Q: The target is an antirestriction protein from Vibrio nigripulchritudo: MITSTIVPSERRINFLPSITKHYYEFENALCQLMAFFCPDYSGAYWEYIELNNGGKFAFPKGEKFELSNNHRSFELTPEAAGIVISLVALSSYSIATYEAGDHAESQKLGNIHAALFDYAVTHDEINSIYTLID

The starting nanobody, numbered sequentially along its chain, is: QVQLVESGGGLVQPGGSLRLSCAASRSSSLIGSMGWYRQAPGKERESVASHPKRGSPNYADSVKGRFTISRDNAKNTVYLQMNSLKPEDTAVYYCTTEELLGGRISWGQGTQVTVSS

This is the structural model for those sequences.
Amino acid sequence: MITSTIVPSERRINFLPSITKHYYEFENALCQLMAFFCPDYSGAYWEYIELNNGGKFAFPKGEKFELSNNHRSFELTPEAAGIVISLVALSSYSIATYEAGDHAESQKLGNIHAALFDYAVTHDEINSIYTLID
Amino acid sequence: QVQLVESGGGLVQPGGSLRLSCAASRSSSLIGSMGWYRQAPGKERESVASHPKRGSPNYADSVKGRFTISRDNAKNTVYLQMNSLKPEDTAVYYCTTEELLGGRISWGQGTQVTVSS
Repeated sequence: MITSTIVPSERRINFLPSITKHYYEFENALCQLMAFFCPDYSGAYWEYIELNNGGKFAFPKGEKFELSNNHRSFELTPEAAGIVISLVALSSYSIATYEAGDHAESQKLGNIHAALFDYAVTHDEINSIYTLID
Repeated sequence: QVQLVESGGGLVQPGGSLRLSCAASRSSSLIGSMGWYRQAPGKERESVASHPKRGSPNYADSVKGRFTISRDNAKNTVYLQMNSLKPEDTAVYYCTTEELLGGRISWGQGTQVTVSS
């Protein structure tokens, strides 16, 4: 069973660097992607989550967020919204680092992505998550 | 890479109108800004109009009030309605897209707009 842990405040500074050495750009990408998918997004405090299988993601605190791609819209819990945004960010940076020739970093991002996806398929909102990231 | 297909250019008299369109293909889900640049012979390429995925478009001062950019997100298509055309609008017009992450810009092949009496 994949279990999740909220990263406590004293360890938050290490969370994004543990995902990628490009962590400043990655943090900006989370915000940009959230605004891209969620028209009503105006900022939020982000929780950081570590999974016992090596997966990692972040989510904006709030009640519910309406996320859409060009074709479909879904009202999601903060955790589900965060899973969508984190999967897209991880995939995008895994591809970008591969194209830049940093195959070790690409593999690290890909492994985190795969572990997060394994968690996402067990989530109650998986149909919405899958549709938005497809 | 995003591929861009432009149409709608041509020859028109001063005061006339043309409508350009540009459809983006392949990487459609993460296209941020779409827009138009133009380049007249012997001049530098300049921005004409841009449209974010959501929100208000931006225009060059020289075209404000005459040109209107619009965007159909479902079709990943951007349009440029050009009214009250002047000879100085004569140029090759290039469709552009900017990827949301990383800001990579893709360019169309360009379409000629000629305004002459």

A: Every structure and every effect on binding described here is computed, not measured.

Q: Will L to V at position 30 let the binder engage the target more strongly?

A: No, less strongly, by prediction. L30, in CDR1, rests against target F36. The shorter valine may reach that ring poorly, though the mutant has no reliable pose to show it.

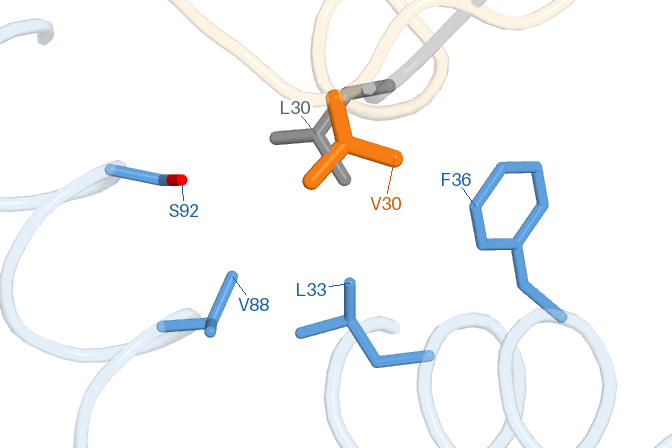
L to V at position 30, with the old side chain gray, the new one orange, and target L33, F36, V88 and S92 blue. In every panel, a dashed line is a polar contact in that particular model; only those that persist from model to model count as bonds in the text.

Q: Does the mutant with L to I at position 100 bind more tightly or more loosely than the parent?

A: More tightly, as modelled, so it becomes the parent. In CDR3, leucine touches target L33 and F36, while isoleucine touches only F36. The contacts don't explain the gain.

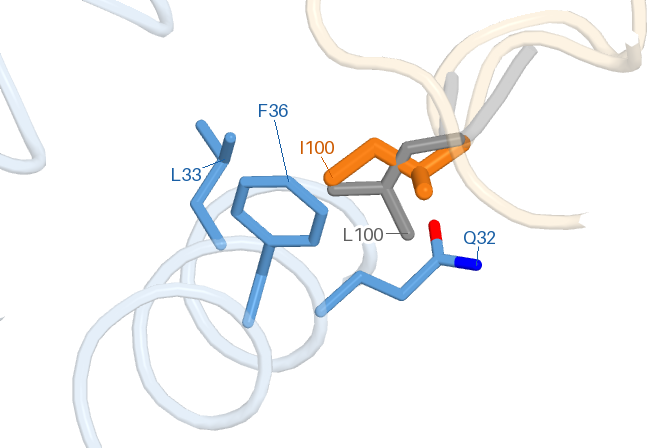
L to I at position 100, beside target Q32, L33 and F36.

Q: Tell me whether R to G at position 54 leaves binding better or worse.

A: Far worse, by prediction. R54, in CDR2, hydrogen-bonds to the target's F36 backbone and lies against its P39. Glycine has no side chain for either job.

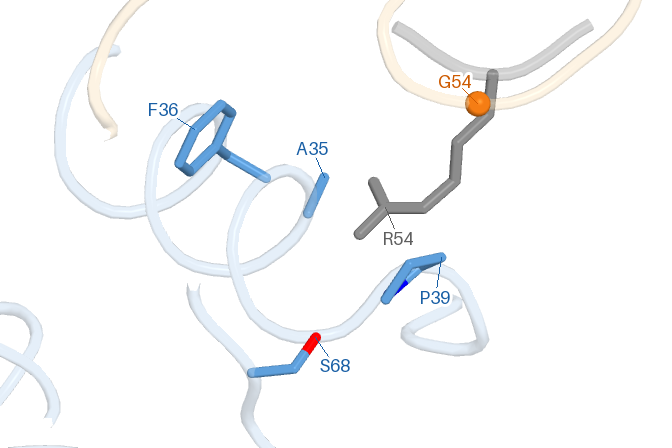
R to G at position 54, near target F36 and P39.

Q: Would K to Y at position 53 with I to A at position 100 tighten or loosen the grip?

A: Loosen it greatly, as computed. Both parent residues touch target F36, and K53 also hydrogen-bonds to target N70. Either edit could be responsible.

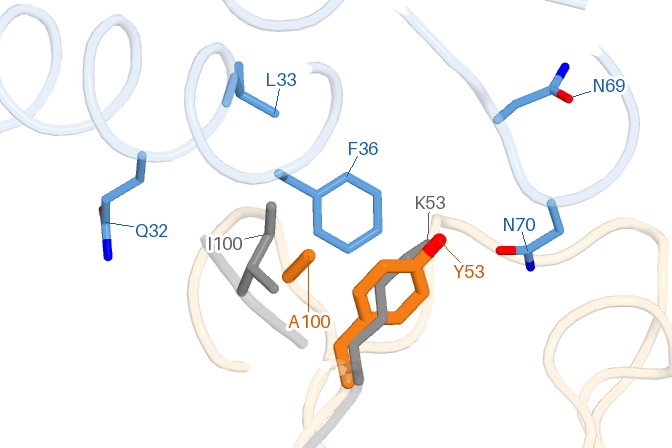
K to Y at position 53 and I to A at position 100, overlaid on the parent's pose near target F36 and N70.

Q: Is binding lost with L to M at position 30?

A: Yes, predicted binding declines sharply. Methionine is hydrophobic too, so the spot beside target F36 seems to need leucine's shape as well as its greasiness.

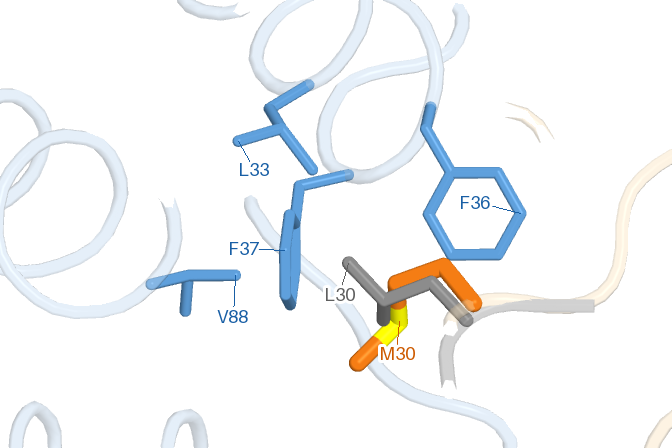
L to M at position 30, among target L33, F36, F37 and V88.

Q: What do K to M at position 53, R to Y at position 54 and L to I at position 101 do to affinity?

A: They greatly reduce predicted affinity. Methionine cannot make lysine's hydrogen bond to target N70, but the other edits also alter residues touching target F36, P39, A29 and L33, so the cause is unclear.

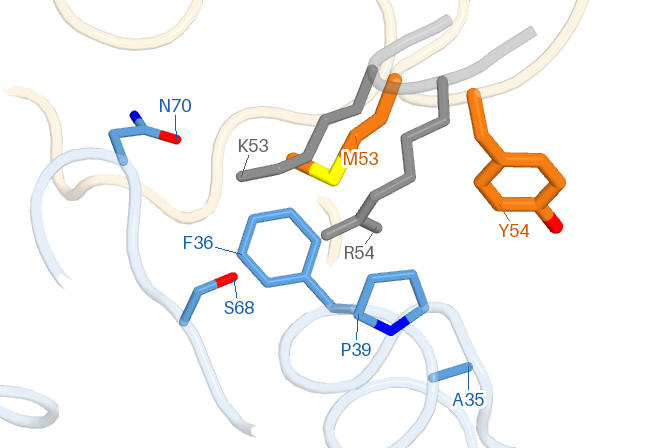
K to M at position 53 and R to Y at position 54, overlaid on the parent's pose near target F36, P39 and N70.

Q: Will L to T at position 30 with I to R at position 100 make the binder engage more strongly?

A: No, much less strongly, as modelled. Both put polar groups where hydrocarbon side chains meet target F36, probably a poor match for its ring.

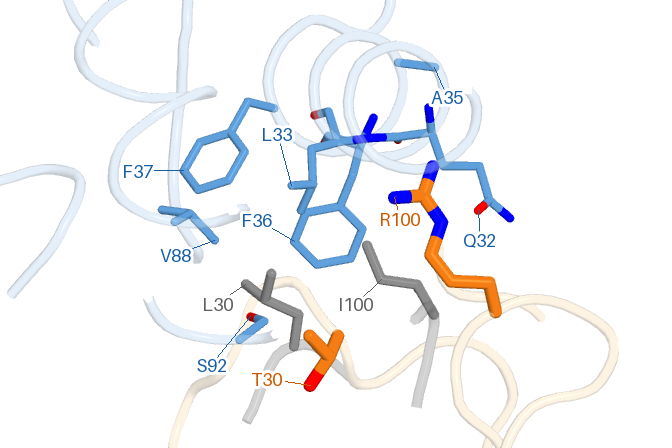
L to T at position 30 and I to R at position 100, overlaid on the parent's pose near target L33 and F36.

Q: Is binding tighter or looser with L to A at position 101?

A: Much looser, by prediction. The binder's L101 sits against A29 and L33 on a target helix, and alanine is probably too short to cover them.

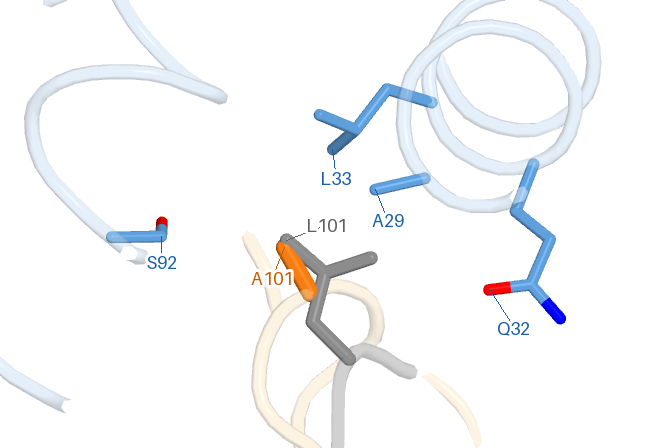
L to A at position 101, near target A29, Q32 and L33.

Q: Do R to S at position 26 and K to V at position 53 leave binding better or worse?

A: Far worse, as computed. The parent's R26 hydrogen-bonds to target H71, and its K53 to target N70. Both bonds may be lost, but the mutant cannot be placed reliably.

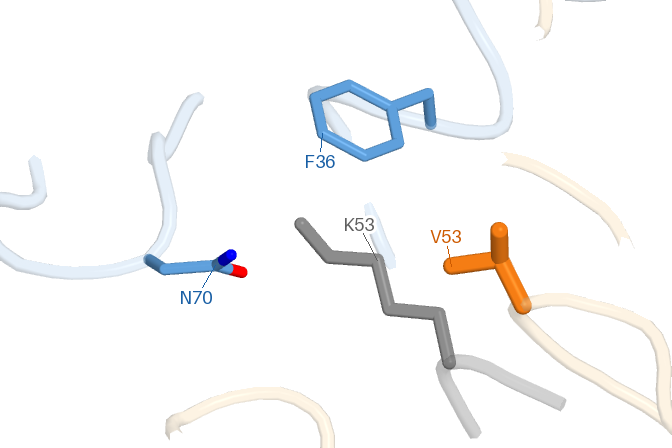
K to V at position 53, beside target F36 and N70.

Q: Would L to W at position 30, R to G at position 54 and L to V at position 101 tighten or loosen the grip?

A: Loosen it severely, by prediction. The glycine edit is already damaging alone. Tryptophan may also crowd target F36, and valine may fall short of target A29 and L33.

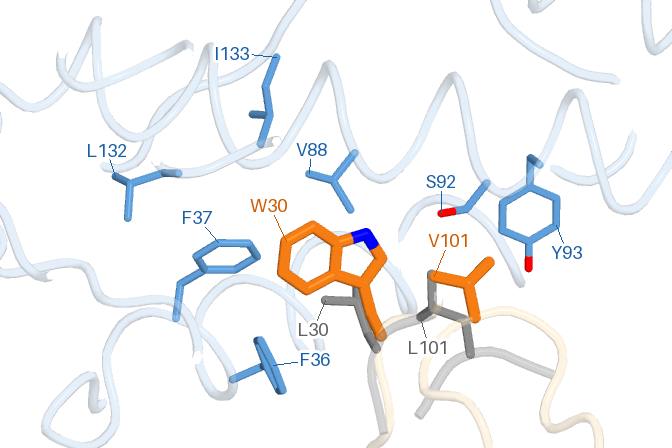
L to W at position 30 and L to V at position 101, with target F36, V88, S92 and Y93.

Q: Is binding lost with K to R at position 53 and G to F at position 102?

A: No, predicted binding rises greatly, and both edits carry forward. R53 keeps lysine's contacts with target F36 and N70 and adds a hydrogen bond to the F36 backbone. Where glycine makes no steady contact, F102 lies against the target's helical S92, Y93 and A96. The extra bond and the newly covered surface may both help, but their effects can't be separated.

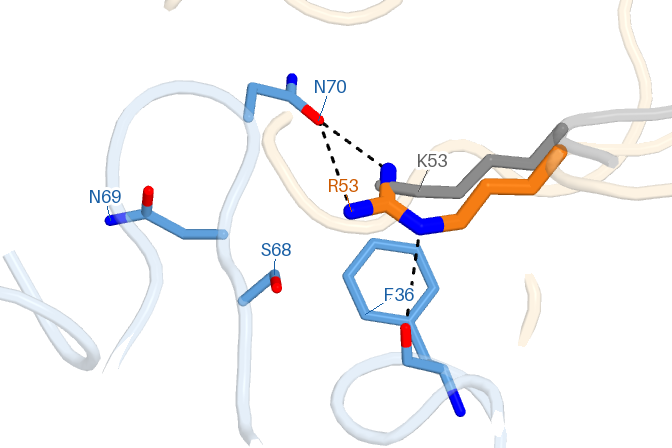
K to R at position 53, near target F36, S68 and N70.

Q: What does R to L at position 54 do to affinity?

A: It sharply reduces predicted affinity. Leucine still touches target P39 but loses arginine's hydrogen bonds to the target backbone at A35 and F36, suggesting that packing alone is insufficient here. The binder's I100 also loses the contact it has with target L33 in this parent.

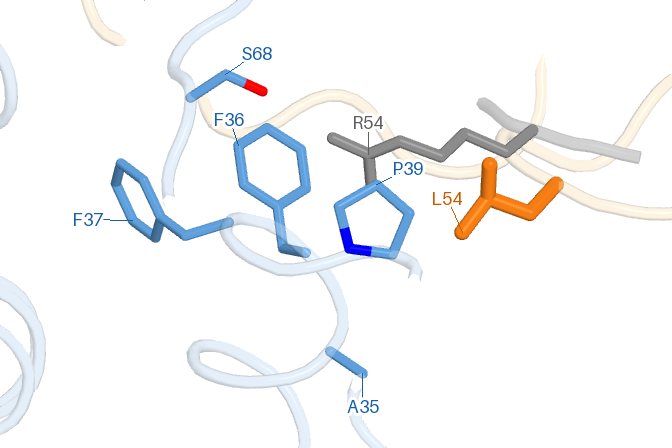
R to L at position 54, beside target A35, F36 and P39.

Q: Will G to N at position 32, R to Y at position 54 and I to V at position 100 let the binder engage more strongly?

A: Yes, more strongly, as modelled, and this becomes the parent. Like arginine, Y54 hydrogen-bonds to the target's F36 backbone and touches P39, though the A35 bond goes. V100 rests against target Q32 and F36, without isoleucine's L33 contact or backbone bond to Q32. The binder's N32 only grazes target F36. Elsewhere, binder R53 gains a bond to the target's S68 backbone, and binder L30 loses touch with target L33. No single edit can be credited.

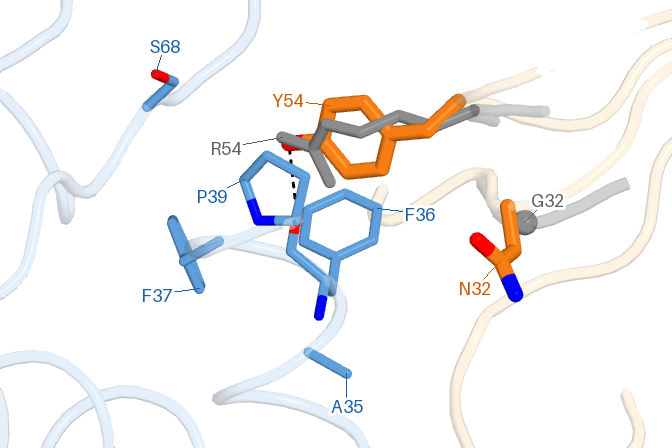
R to Y at position 54 and G to N at position 32, near target A35, F36 and P39.

Q: Does R to E at position 53 make binding tighter or looser?

A: Far looser, by prediction. R53 hydrogen-bonds to target N70 and the backbone of target F36 and S68. Glutamate is shorter and cannot donate to backbone carbonyls, which probably undoes that network.

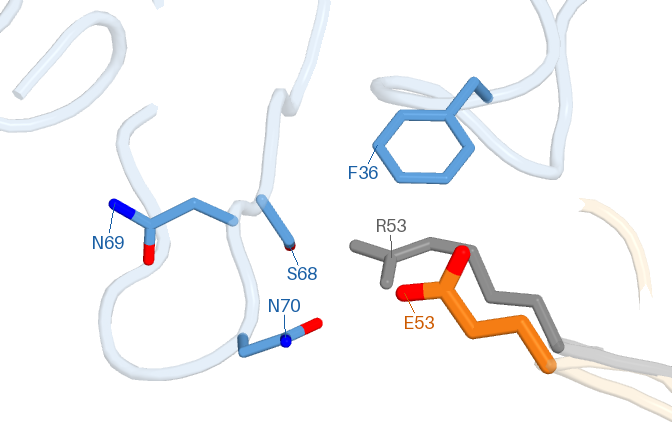
R to E at position 53, overlaid on the parent's pose near target F36, S68 and N70.

Q: Tell me whether S to L at position 27 with F to Y at position 102 leaves binding better or worse.

A: Far worse, as computed, and the binder shifts. Its residue 27 goes from grazing target N70 to lying against F36, while its residue 102 leaves target S92, Y93 and A96 for F36. The binder's R53 loses its bond to target S68, and its L101 loses target Q32. The added hydroxyl may fit poorly, or the new leucine may favor another pose.

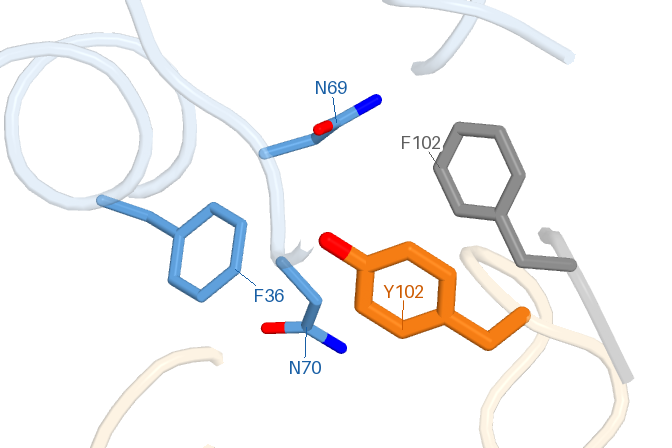
F to Y at position 102, with the parent overlaid on the mutant's pose near target F36, N69 and N70.

Q: Would L to I at position 30 with F to L at position 102 tighten or loosen the grip?

A: Loosen it greatly, by prediction. Both stay hydrophobic, so shape probably matters, whether against target F36 or across target S92, Y93 and A96.

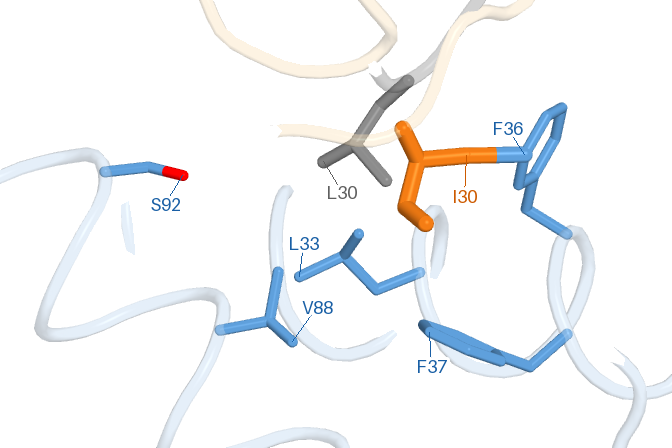
L to I at position 30, near target L33, F36 and V88.

Q: Is binding lost with L to E at position 101?

A: Yes, predicted binding falls steeply. Leucine covers target A29, Q32 and L33, a largely nonpolar patch where burying a charge is likely costly.

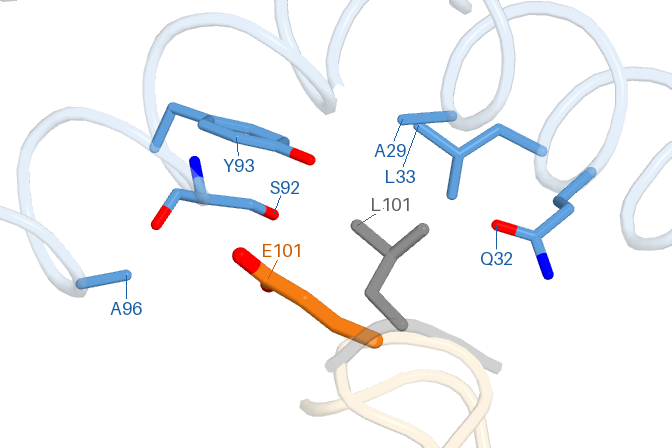
L to E at position 101, overlaid on the parent's pose near target A29, Q32 and L33.

Q: What do I to N at position 31, Y to F at position 54 and R to K at position 104 do to affinity?

A: They greatly reduce predicted affinity. Phenylalanine lacks a hydroxyl for bonding to the target's F36 backbone. However, the parent's R104 forms a salt bridge with target E99, and its I31 brushes target F36, so any of the edits could contribute.

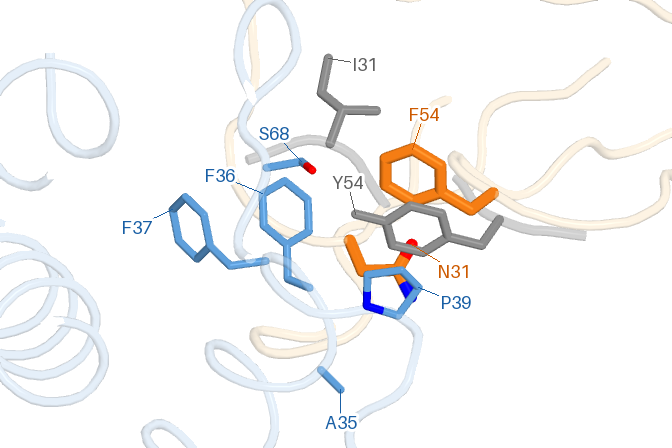
Y to F at position 54 and I to N at position 31, overlaid on the parent's pose near target F36 and P39.

Q: Which design is best overall?

A: The one carrying N32, R53, Y54, V100 and F102, which is predicted to bind far better than the start: QVQLVESGGGLVQPGGSLRLSCAASRSSSLINSMGWYRQAPGKERESVASHPRYGSPNYADSVKGRFTISRDNAKNTVYLQMNSLKPEDTAVYYCTTEEVLFGRISWGQGTQVTVSS

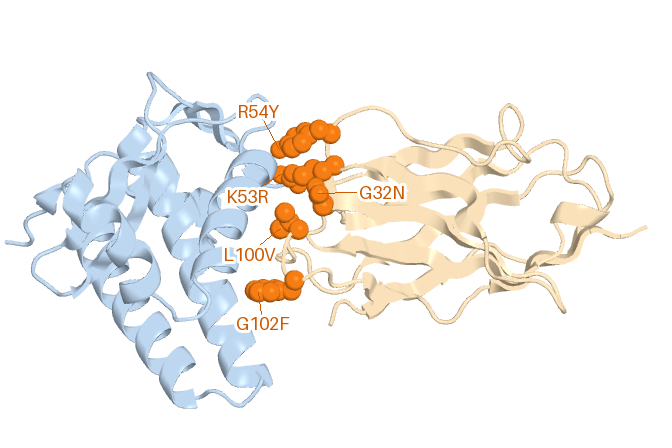
The final complex, with the target pale blue, the binder pale orange, and side chains that differ from the start as orange spheres.

Q: What does this target want from a binder?

A: The predictions favor surrounding target F36 with the binder's L30, R53 and a branched hydrophobic residue such as V100. Nearby, they favor leucine at 101 against target A29, Q32 and L33, and phenylalanine at 102 against target S92, Y93 and A96.

They also favor long hydrogen-bond donors that reach the target backbone: arginine at 53, and tyrosine or arginine at 54. The binder's framework N73 and N76 bond to target N70, and its R104 pairs with target E99, though none of these three is tested alone.

The predictions argue against reshaping the binder's L30, shrinking its L101, placing acids at 53 or 101, or removing the donor at 54.